Interface mutations in a nanobody designed against a bacterial PIN domain-containing protein

Target sequence: MEFLVDSSVWVALFLDFDTQHEKAARAISHINGPIFTPYCVIVEVATVLAYKHSKAQADAFLGYLSENRDIALIENVIEEEIMFYRSITKNVSFTDSSLIFLAKKLDARLITFDLELARIAKSM

Starting nanobody sequence: EVQLVESGGGQVETGGSLRLSCQASGSISRIIMEAWFRQRPGKEREFVATILVPGGSTTYGSSVKGRFTISRDNAKSTVYLQMNSLKPEDTAVYYCYAVKLGEESWGQGTQVTVSS

Here is the predicted structure of the unmutated complex.
């Protein structure tokens, strides 16, 4: 089974003052396969960590992704993601739509703390 | 699989110090987080301290913040809990905990007893 972990989980794991920090660690412990990490997740998490914590914490996140062979760094497929977004009628962000699309394309289970994203992904 | 072995527990007087160690074996390069939990007499297991292995960021429970320090020696695959200014309410079994992709692991625990 392959997985796609969204920004909400990574941010919770790498922000040491986040109330969901231990929940994020436990969520990671139950992932028993490769994690696909698209560029849009990398951008969001690294940016949030740099602003809310420090550049050093953003560096630690990026290092973990690049050094861990269970993490597969993947490119977004922008034109397909745009076509997918325009094909759905639900009021969702482009980033959430892209994650749903990529999870389906890669046959990966989307792991998120965003309940609305999880609900939308499940319905599709 | 990760196996965790705690050591360093024992008896100490109020105000004293003690250092716990937790040595990990197995697939240790994949560990993302290590932590200490404790179970005080008649209470449920509670969070004490955590260290995020990438970057070394640490978080502490409110009852131990400022008194306890978690650290990790990556070369020895060993996590430490330095406990200073110990109080009788710190008496507990202390458990080492580790998380990696697909696995969480617990140690057997080590007893810490703080006498008046």
């Amino acid at each position: 089974m392959e997985f796609l972990v969204d920004s909400s989980v990574w941010v919770a794991l790498f922000l040491d003052f986040d109330t969901q920090h231990e929940k994020a660690a436990r969520a990671i412990s139950h992932i028993n396969g490769p994690i696909f990490t698209p560029y849009c997740v990398i951008v969001e998490v690294a940016t949030v960590l740099a602003y809310k914590h420090s550049k050093a914490q953003a560096d630690a996140f990026l290092g973990y992704l690049s050094e861990n062979r269970d993490i597969a760094l993947i490119e977004n497929v922008i034109e397909e993601e745009i076509m997918f977004y325009r094909s759905i009628t639900k009021n969702v962000s482009f980033t959430d739509s892209s994650l749903i699309f990529l999870a389906k394309k890669l046959d990966a289970r989307l792991i998120t703390f965003d309940l609305e994203l999880a609900r939308i992904a499940k319905s599709m | 699989e990760v196996q965790l072995v705690e050591s360093g527990g024992g008896q100490v007087e109020t105000g004293g110090s003690l250092r716990l160690s937790c040595q990990a074996s197995g697939s240790i390069s994949r560990i993302i987080m290590e932590a200490w939990f404790r179970q005080r007499p008649g209470k449920e297991r509670e969070f004490v301290a955590t260290i995020l292995v990438p970057g070394g960021s640490t978080t502490y429970g409110s009852s131990v913040k400022g008194r306890f320090t978690i650290s990790r020696d990556n070369a020895k695959s060993t996590v430490y809990l330095q406990m200073n200014s110990l109080k009788p309410e710190d008496t507990a079994v202390y458990y080492c905990y580790a998380v990696k992709l697909g696995e969480e692991s617990w140690g057997q625990g080590t007893q810490v007893t703080v006498s008046s």

The site on this PIN domain-containing protein consists largely of helices and adjoining loops. Initially, the binder's CDR1 and CDR2 cover target Leu13, Phe14 and Tyr64, while CDR3 packs against target Ala25, Ile28 and Ile35 and forms backbone hydrogen bonds with target Ser29 and Ile31. Each chain is numbered sequentially, without an antibody numbering scheme.

All structures and binding outcomes here come from computation, and none is measured. Every mutation is in the binder, and each candidate is made from and compared with the parent, the best design so far.

1. Binding is evaluated for Gly102→Lys in CDR3, which is predicted to hurt it severely. The glycine forms backbone hydrogen bonds with target Ser29 and Ile31, whereas the lysine candidate has no reliable bound structure. Such close approach of two backbones may leave little room for a side chain.

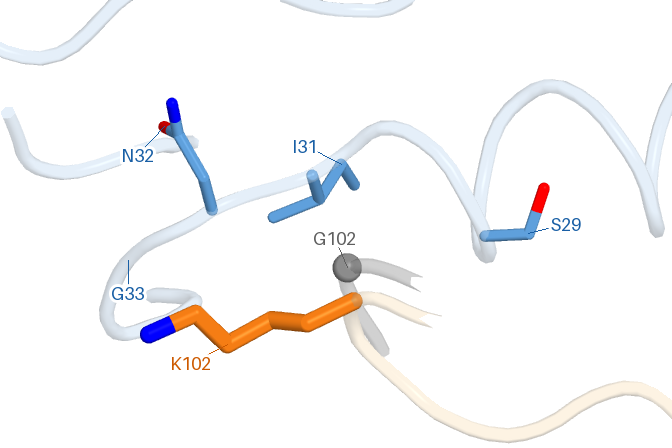
Gly102→Lys beside target Ser29, Ile31, Asn32 and Gly33, with the old residue gray, the new one orange and the target blue. These views use one predicted model apiece and draw its polar contacts as dashes; only those that persist from model to model count as bonds in the text.

2. With the parent as the baseline, Gly102→Gln lowers predicted affinity. The binder again cannot be placed with confidence, so the fate of the backbone bonds is unknown. Glutamine is neutral, which suggests that charge alone does not explain the lysine result.

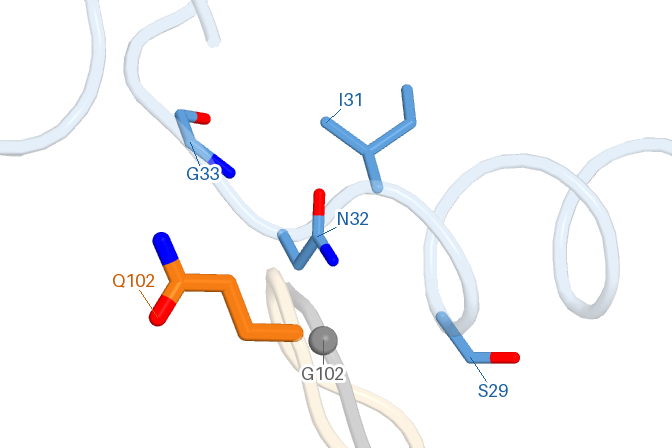
Gly102→Gln beside target Ser29, Ile31, Asn32 and Gly33.

3. If the binder acquires Leu101→Ile in CDR3, the complex is expected to be more stable. Leucine contacts target Ile28, Ile35 and Asp70; isoleucine contacts target Ile28, Ile31, Ile35, Tyr64 and Ile71. Branching nearer the backbone apparently fits this hydrophobic cluster better. Binder Gly102 and Ser57 also gain hydrogen bonds to target Ile28 and His53, respectively, although binder Leu52 leaves target Leu13. This candidate becomes the parent.

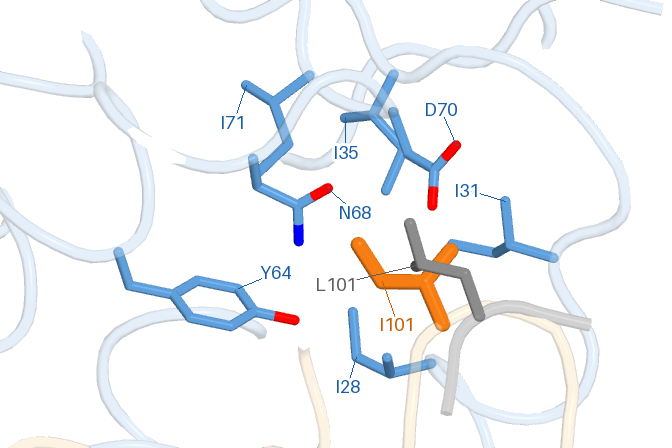
Leu101→Ile among target Ile28, Ile31, Ile35, Tyr64 and Ile71.

4. When Gly102→Val is put into the binder, predicted affinity falls sharply. The parent's glycine now bonds to the backbone of target Ile28 and Ile31. No dependable arrangement emerges with valine, whose branched side chain plausibly obstructs that pairing.

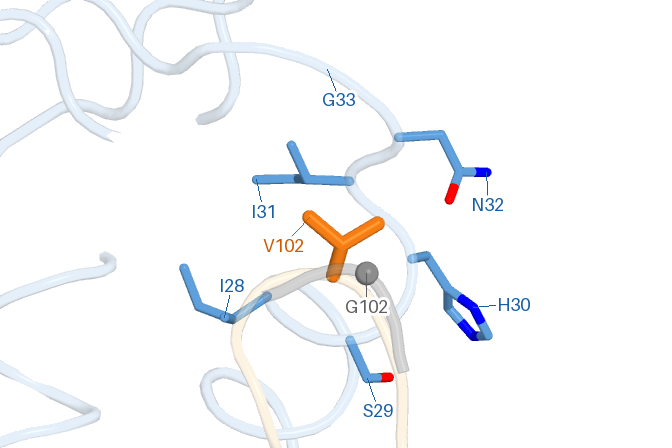
Gly102→Val superimposed on the parent's pose, near target Ile28, Ser29 and Ile31.

5. Gly102→Arg is flagged in the prediction as probably binding far more loosely than the parent. The model is too uncertain to show whether anything replaces glycine's bonds to target Ile28 and Ile31. A long, flexible side chain seems no easier to accommodate here than a short, branched one.

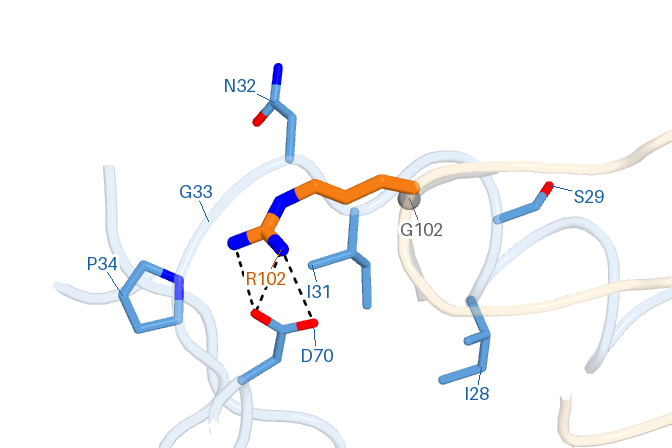
Gly102→Arg near target Ile28, Ile31, Pro34 and Asp70.

6. Gly102→Ser counts as a loss for predicted binding. Serine preserves both backbone bonds to target Ile28 and Ile31, so the contacts do not explain the decline. One possibility is that the loop prefers a backbone conformation most accessible to glycine.

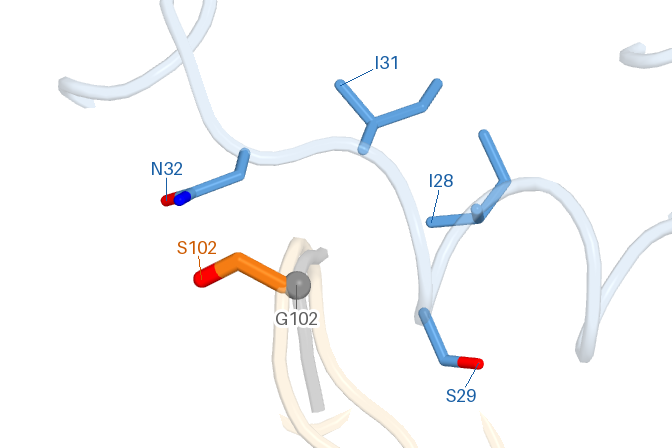
Gly102→Ser beside target Ile28, Ser29, Ile31 and Asn32.

7. Evaluation of Lys100→Pro in CDR3 predicts much weaker binding. Lysine only grazes target Ile28 and Ser29, yet the proline candidate yields no trustworthy complex. Proline restricts the backbone and lacks an amide hydrogen, so it may distort the loop that presents binder Ile101 and Gly102.

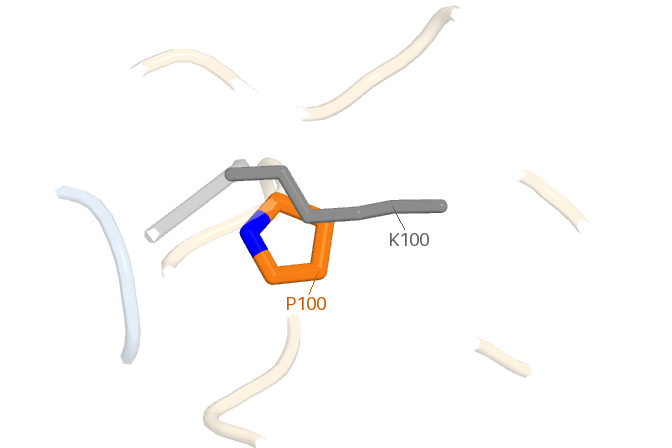
Lys100→Pro, with no target residue near enough to be drawn.

8. Relative to the parent, Glu103→Leu in CDR3 keeps predicted affinity near baseline. Both residues bond to target Ser29 backbone to backbone, which may explain why such different side chains are interchangeable. Binder Thr59 gains contact with target Phe17 without evident benefit, and the parent is retained.

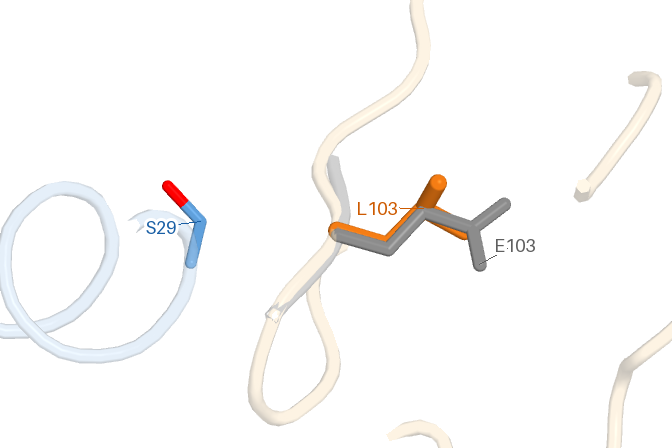
Glu103→Leu beside target Ser29.

9. Assuming the binder acquires Gly102→Leu, the modelled complex is far less stable. Glycine's pairing with target Ile28 and Ile31 gives way to an uncertain binding mode. Despite those hydrophobic neighbours, this position appears to offer no pocket for a nonpolar side chain.

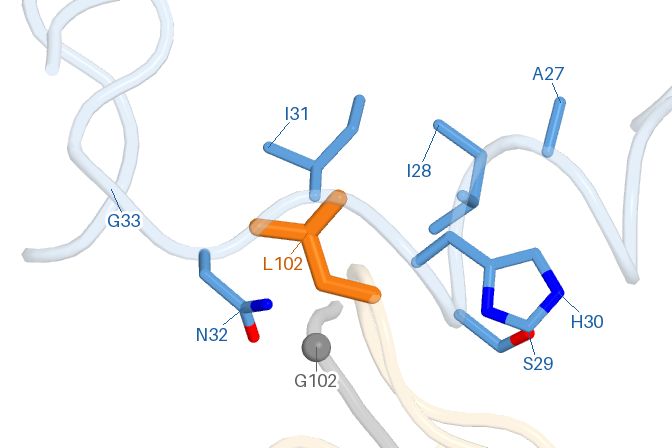
Gly102→Leu superimposed on the parent's pose, along target Ala27 to Gly33.

10. When Arg30→Tyr is introduced into CDR1, predicted affinity rises. Arginine forms a salt bridge with target Asp70 but lies near the like charge of target Arg69. Tyrosine instead rests against target Tyr64, Glu67 and Asn68, hydrogen-bonding to the Glu67 backbone and, through its own backbone, to Tyr64. Aromatic packing and relief of repulsion probably outweigh the lost salt bridge. Among other shifts, binder Thr50 meets target His21 and binder Ile101 leaves target Tyr64. The mutation is carried forward.

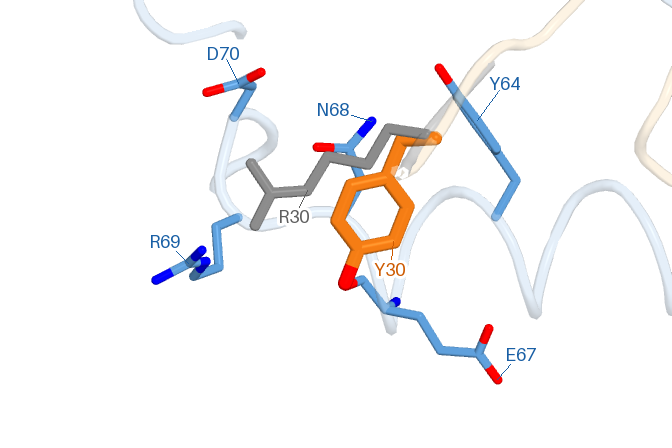
Arg30→Tyr near target Tyr64, Glu67, Asn68, Arg69 and Asp70.

11. For Gly55→Ser in CDR2, the prediction flags binding as probably tighter than the parent's. Glycine scarcely reaches target Gln57 and Ala60, whereas serine forms a hydrogen bond with that glutamine. A small hydroxyl-bearing residue seems well matched to this polar spot on the helix. This candidate is the new parent.

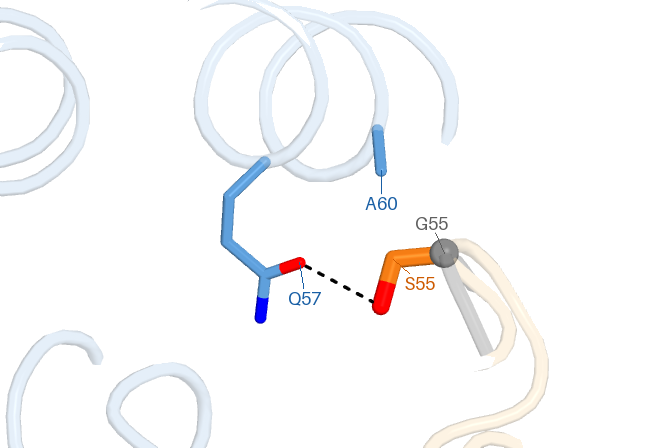
Gly55→Ser beside target Gln57 and Ala60.

12. Met33→Tyr in CDR1, combined with Gly102→Arg, amounts to a setback for predicted binding. Tyrosine keeps methionine's contacts with target His21 and Ala25. Arginine retains the backbone bonds to target Ile28 and Ile31, adds one to target Ser29 and forms a salt bridge with target Asp70. These added contacts do not account for the result, and neither mutation is isolated in this parent.

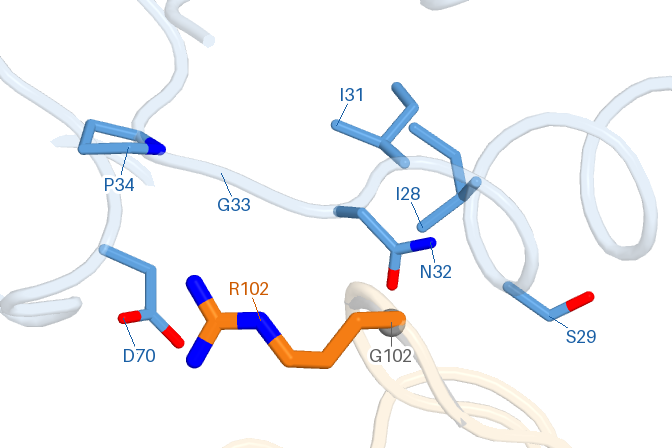
Gly102→Arg near target Ile28, Ser29, Ile31 and Asp70.

13. Binding is evaluated for Met33→Val with Thr59→Glu in CDR2, a pair predicted to help. Methionine lies against target His21 and Ala25, which valine only brushes. Glutamate settles against target Phe17, where threonine has no persistent contact. Binder Thr50 gains a hydrogen bond to target His21, perhaps because valine leaves more room, although the benefit cannot be assigned to either mutation. Both pass into the parent.

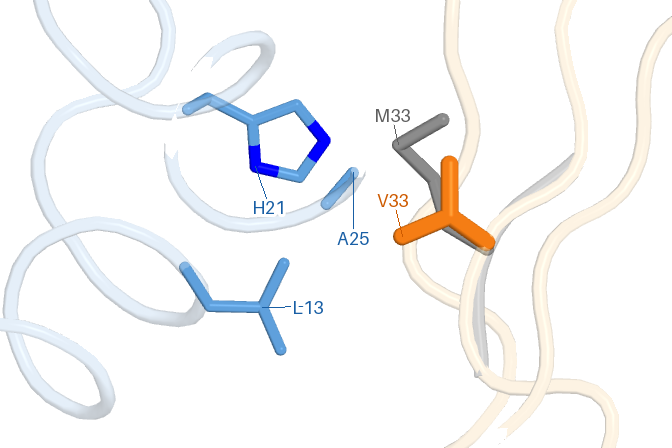
Met33→Val near target Leu13, His21 and Ala25.

14. Against this parent, Pro54→Val in CDR2 lowers computed affinity. Both residues contact target Phe14, Ala60 and Tyr64, so the partners alone offer no explanation. The proline ring may hold the loop in a shape suited to this aromatic patch.

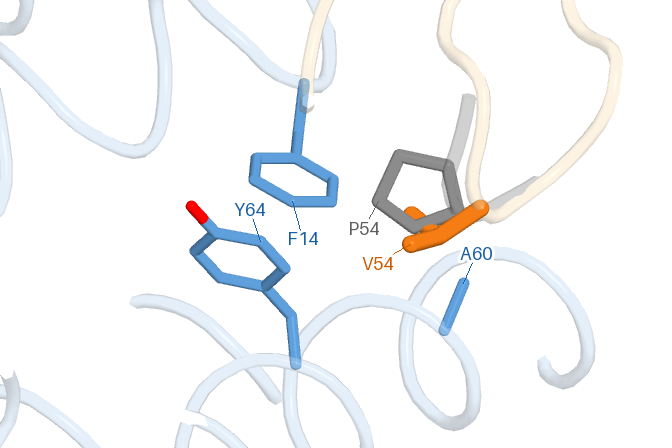
Pro54→Val among target Phe14, Ala60 and Tyr64.

15. Should the binder acquire Tyr30→His, the complex is expected to be about as stable as before. Histidine reproduces tyrosine's packing against target Tyr64, Glu67 and Asn68 and both hydrogen bonds, suggesting that either polar ring serves. A salt bridge between binder Glu104 and target Arg26 brings no apparent advantage, and the parent keeps tyrosine.

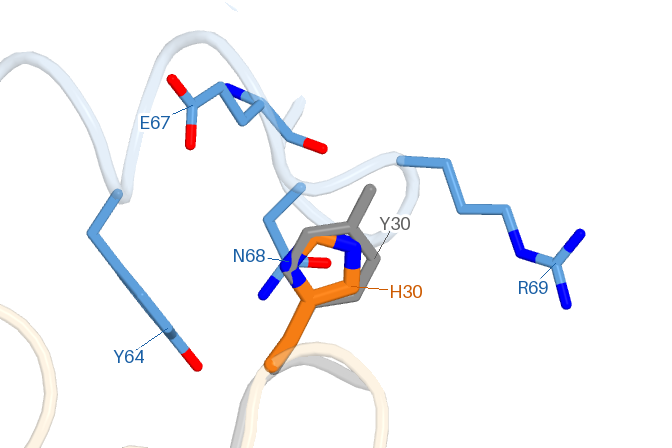
Tyr30→His near target Tyr64, Glu67, Asn68 and Arg69.

16. When Ile32→Trp in CDR1 and Ile101→His are introduced together, predicted affinity falls steeply. In the parent, binder Ile32 covers target Leu13, Phe14 and Tyr64, and binder Ile101 sits among the target's isoleucines. The candidate cannot be positioned reliably. Tryptophan may be too bulky or histidine too polar, but their effects are not separable.

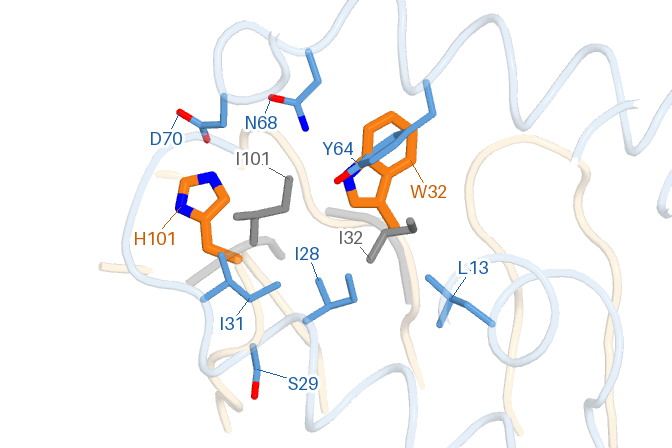
Ile32→Trp and Ile101→His superimposed on the parent's pose, near target Leu13, Ile28, Ile31 and Tyr64.

17. Glu104→Arg in CDR3 is flagged by the computation as probably binding much more loosely. Glutamate touches target Ser29. Arginine also reaches target Ala25 and forms a salt bridge with target Glu22, but lies against the positive target Arg26. Meanwhile binder Phe37 loses target Glu22, binder Thr50 loses target His21, and binder Glu59 approaches the like-charged target Asp16. Repulsion and disturbed packing plausibly cost more than the salt bridge returns.

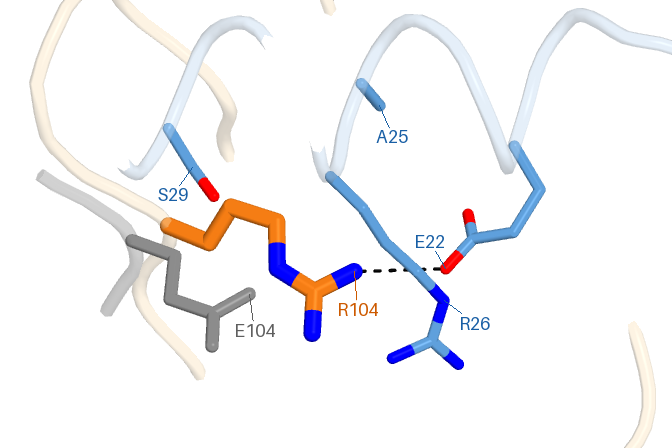
Glu104→Arg near target Glu22, Ala25, Arg26 and Ser29.

18. Pro54→Phe ranks as a large loss for predicted binding. Phenylalanine keeps target Ala60 and Tyr64 but exchanges target Phe14 for Gly63 and Glu67, and binder Thr50 again parts from target His21. Losing proline's constraint may matter, as with valine, and the larger ring may additionally displace CDR2.

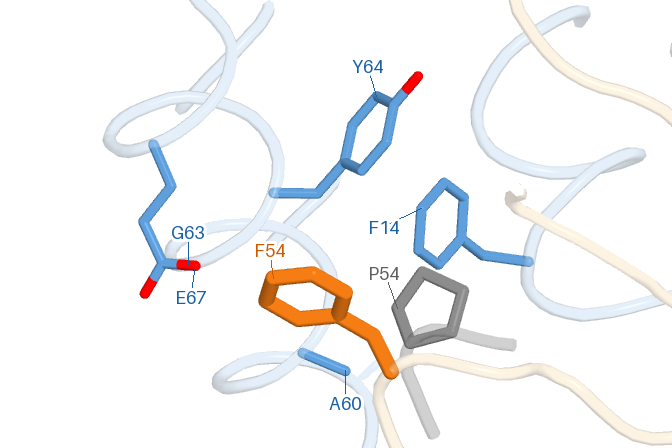
Pro54→Phe near target Phe14, Ala60, Gly63, Tyr64 and Glu67.

19. Evaluated together, Val33→Tyr and Ser55→Leu greatly hurt predicted binding. Tyrosine engages target His21 and Ala25 more fully than valine, while leucine trades serine's hydrogen bond for packing against target Phe14, Gln57 and Ala60. Binder Thr50 loses its bond and packing with target His21, and binder Pro54 loses target Ala60. Added bulk seems a poor substitute for these interactions, though each mutation's share is unknown.

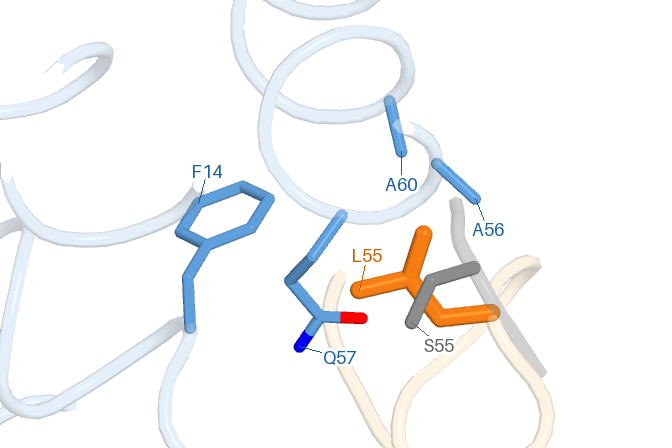
Ser55→Leu near target Phe14, Ala56, Gln57 and Ala60.

The best design overall is candidate 13, which carries Arg30→Tyr, Met33→Val, Gly55→Ser, Thr59→Glu and Leu101→Ile. Its interface is modelled with confidence, and its predicted binding is far better than that of the starting nanobody.

Final nanobody sequence: EVQLVESGGGQVETGGSLRLSCQASGSISYIIVEAWFRQRPGKEREFVATILVPSGSTEYGSSVKGRFTISRDNAKSTVYLQMNSLKPEDTAVYYCYAVKIGEESWGQGTQVTVSS

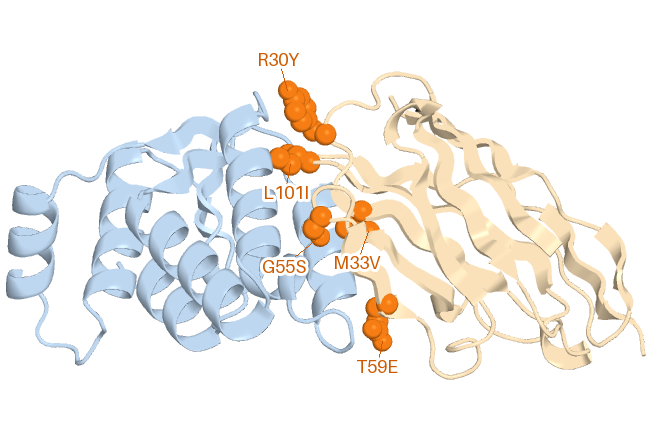
The final complex, with the target pale blue, the binder pale orange and side chains that differ from the start as orange spheres.

The predictions favor a binder that covers this target's hydrophobic patches with compact nonpolar side chains. Binder Ile101 fits among target Ile28, Ile31, Ile35 and Ile71, while binder Ile32, Leu52 and Pro54 surround target Phe14, with proline preferred to valine or phenylalanine at position 54. CDR3 also pairs with the target backbone, where glycine at binder position 102 outranks every replacement tried, although position 103 accepts either glutamate or leucine.

Around this core, the predictions favor a polar ring, tyrosine or histidine, at binder position 30, a serine at 55 that bonds to target Gln57, and an undisturbed bond from binder Thr50 to target His21. Binder Val33 and Glu59 are supported only as a pair. They disfavor side chains at binder position 102, proline at 100, and arginine at 30 or 104, where it approaches target Arg69 or Arg26. Enlarging binder positions 32, 33 or 55, or placing histidine at 101, also warrants caution, although that evidence comes only from combined mutations.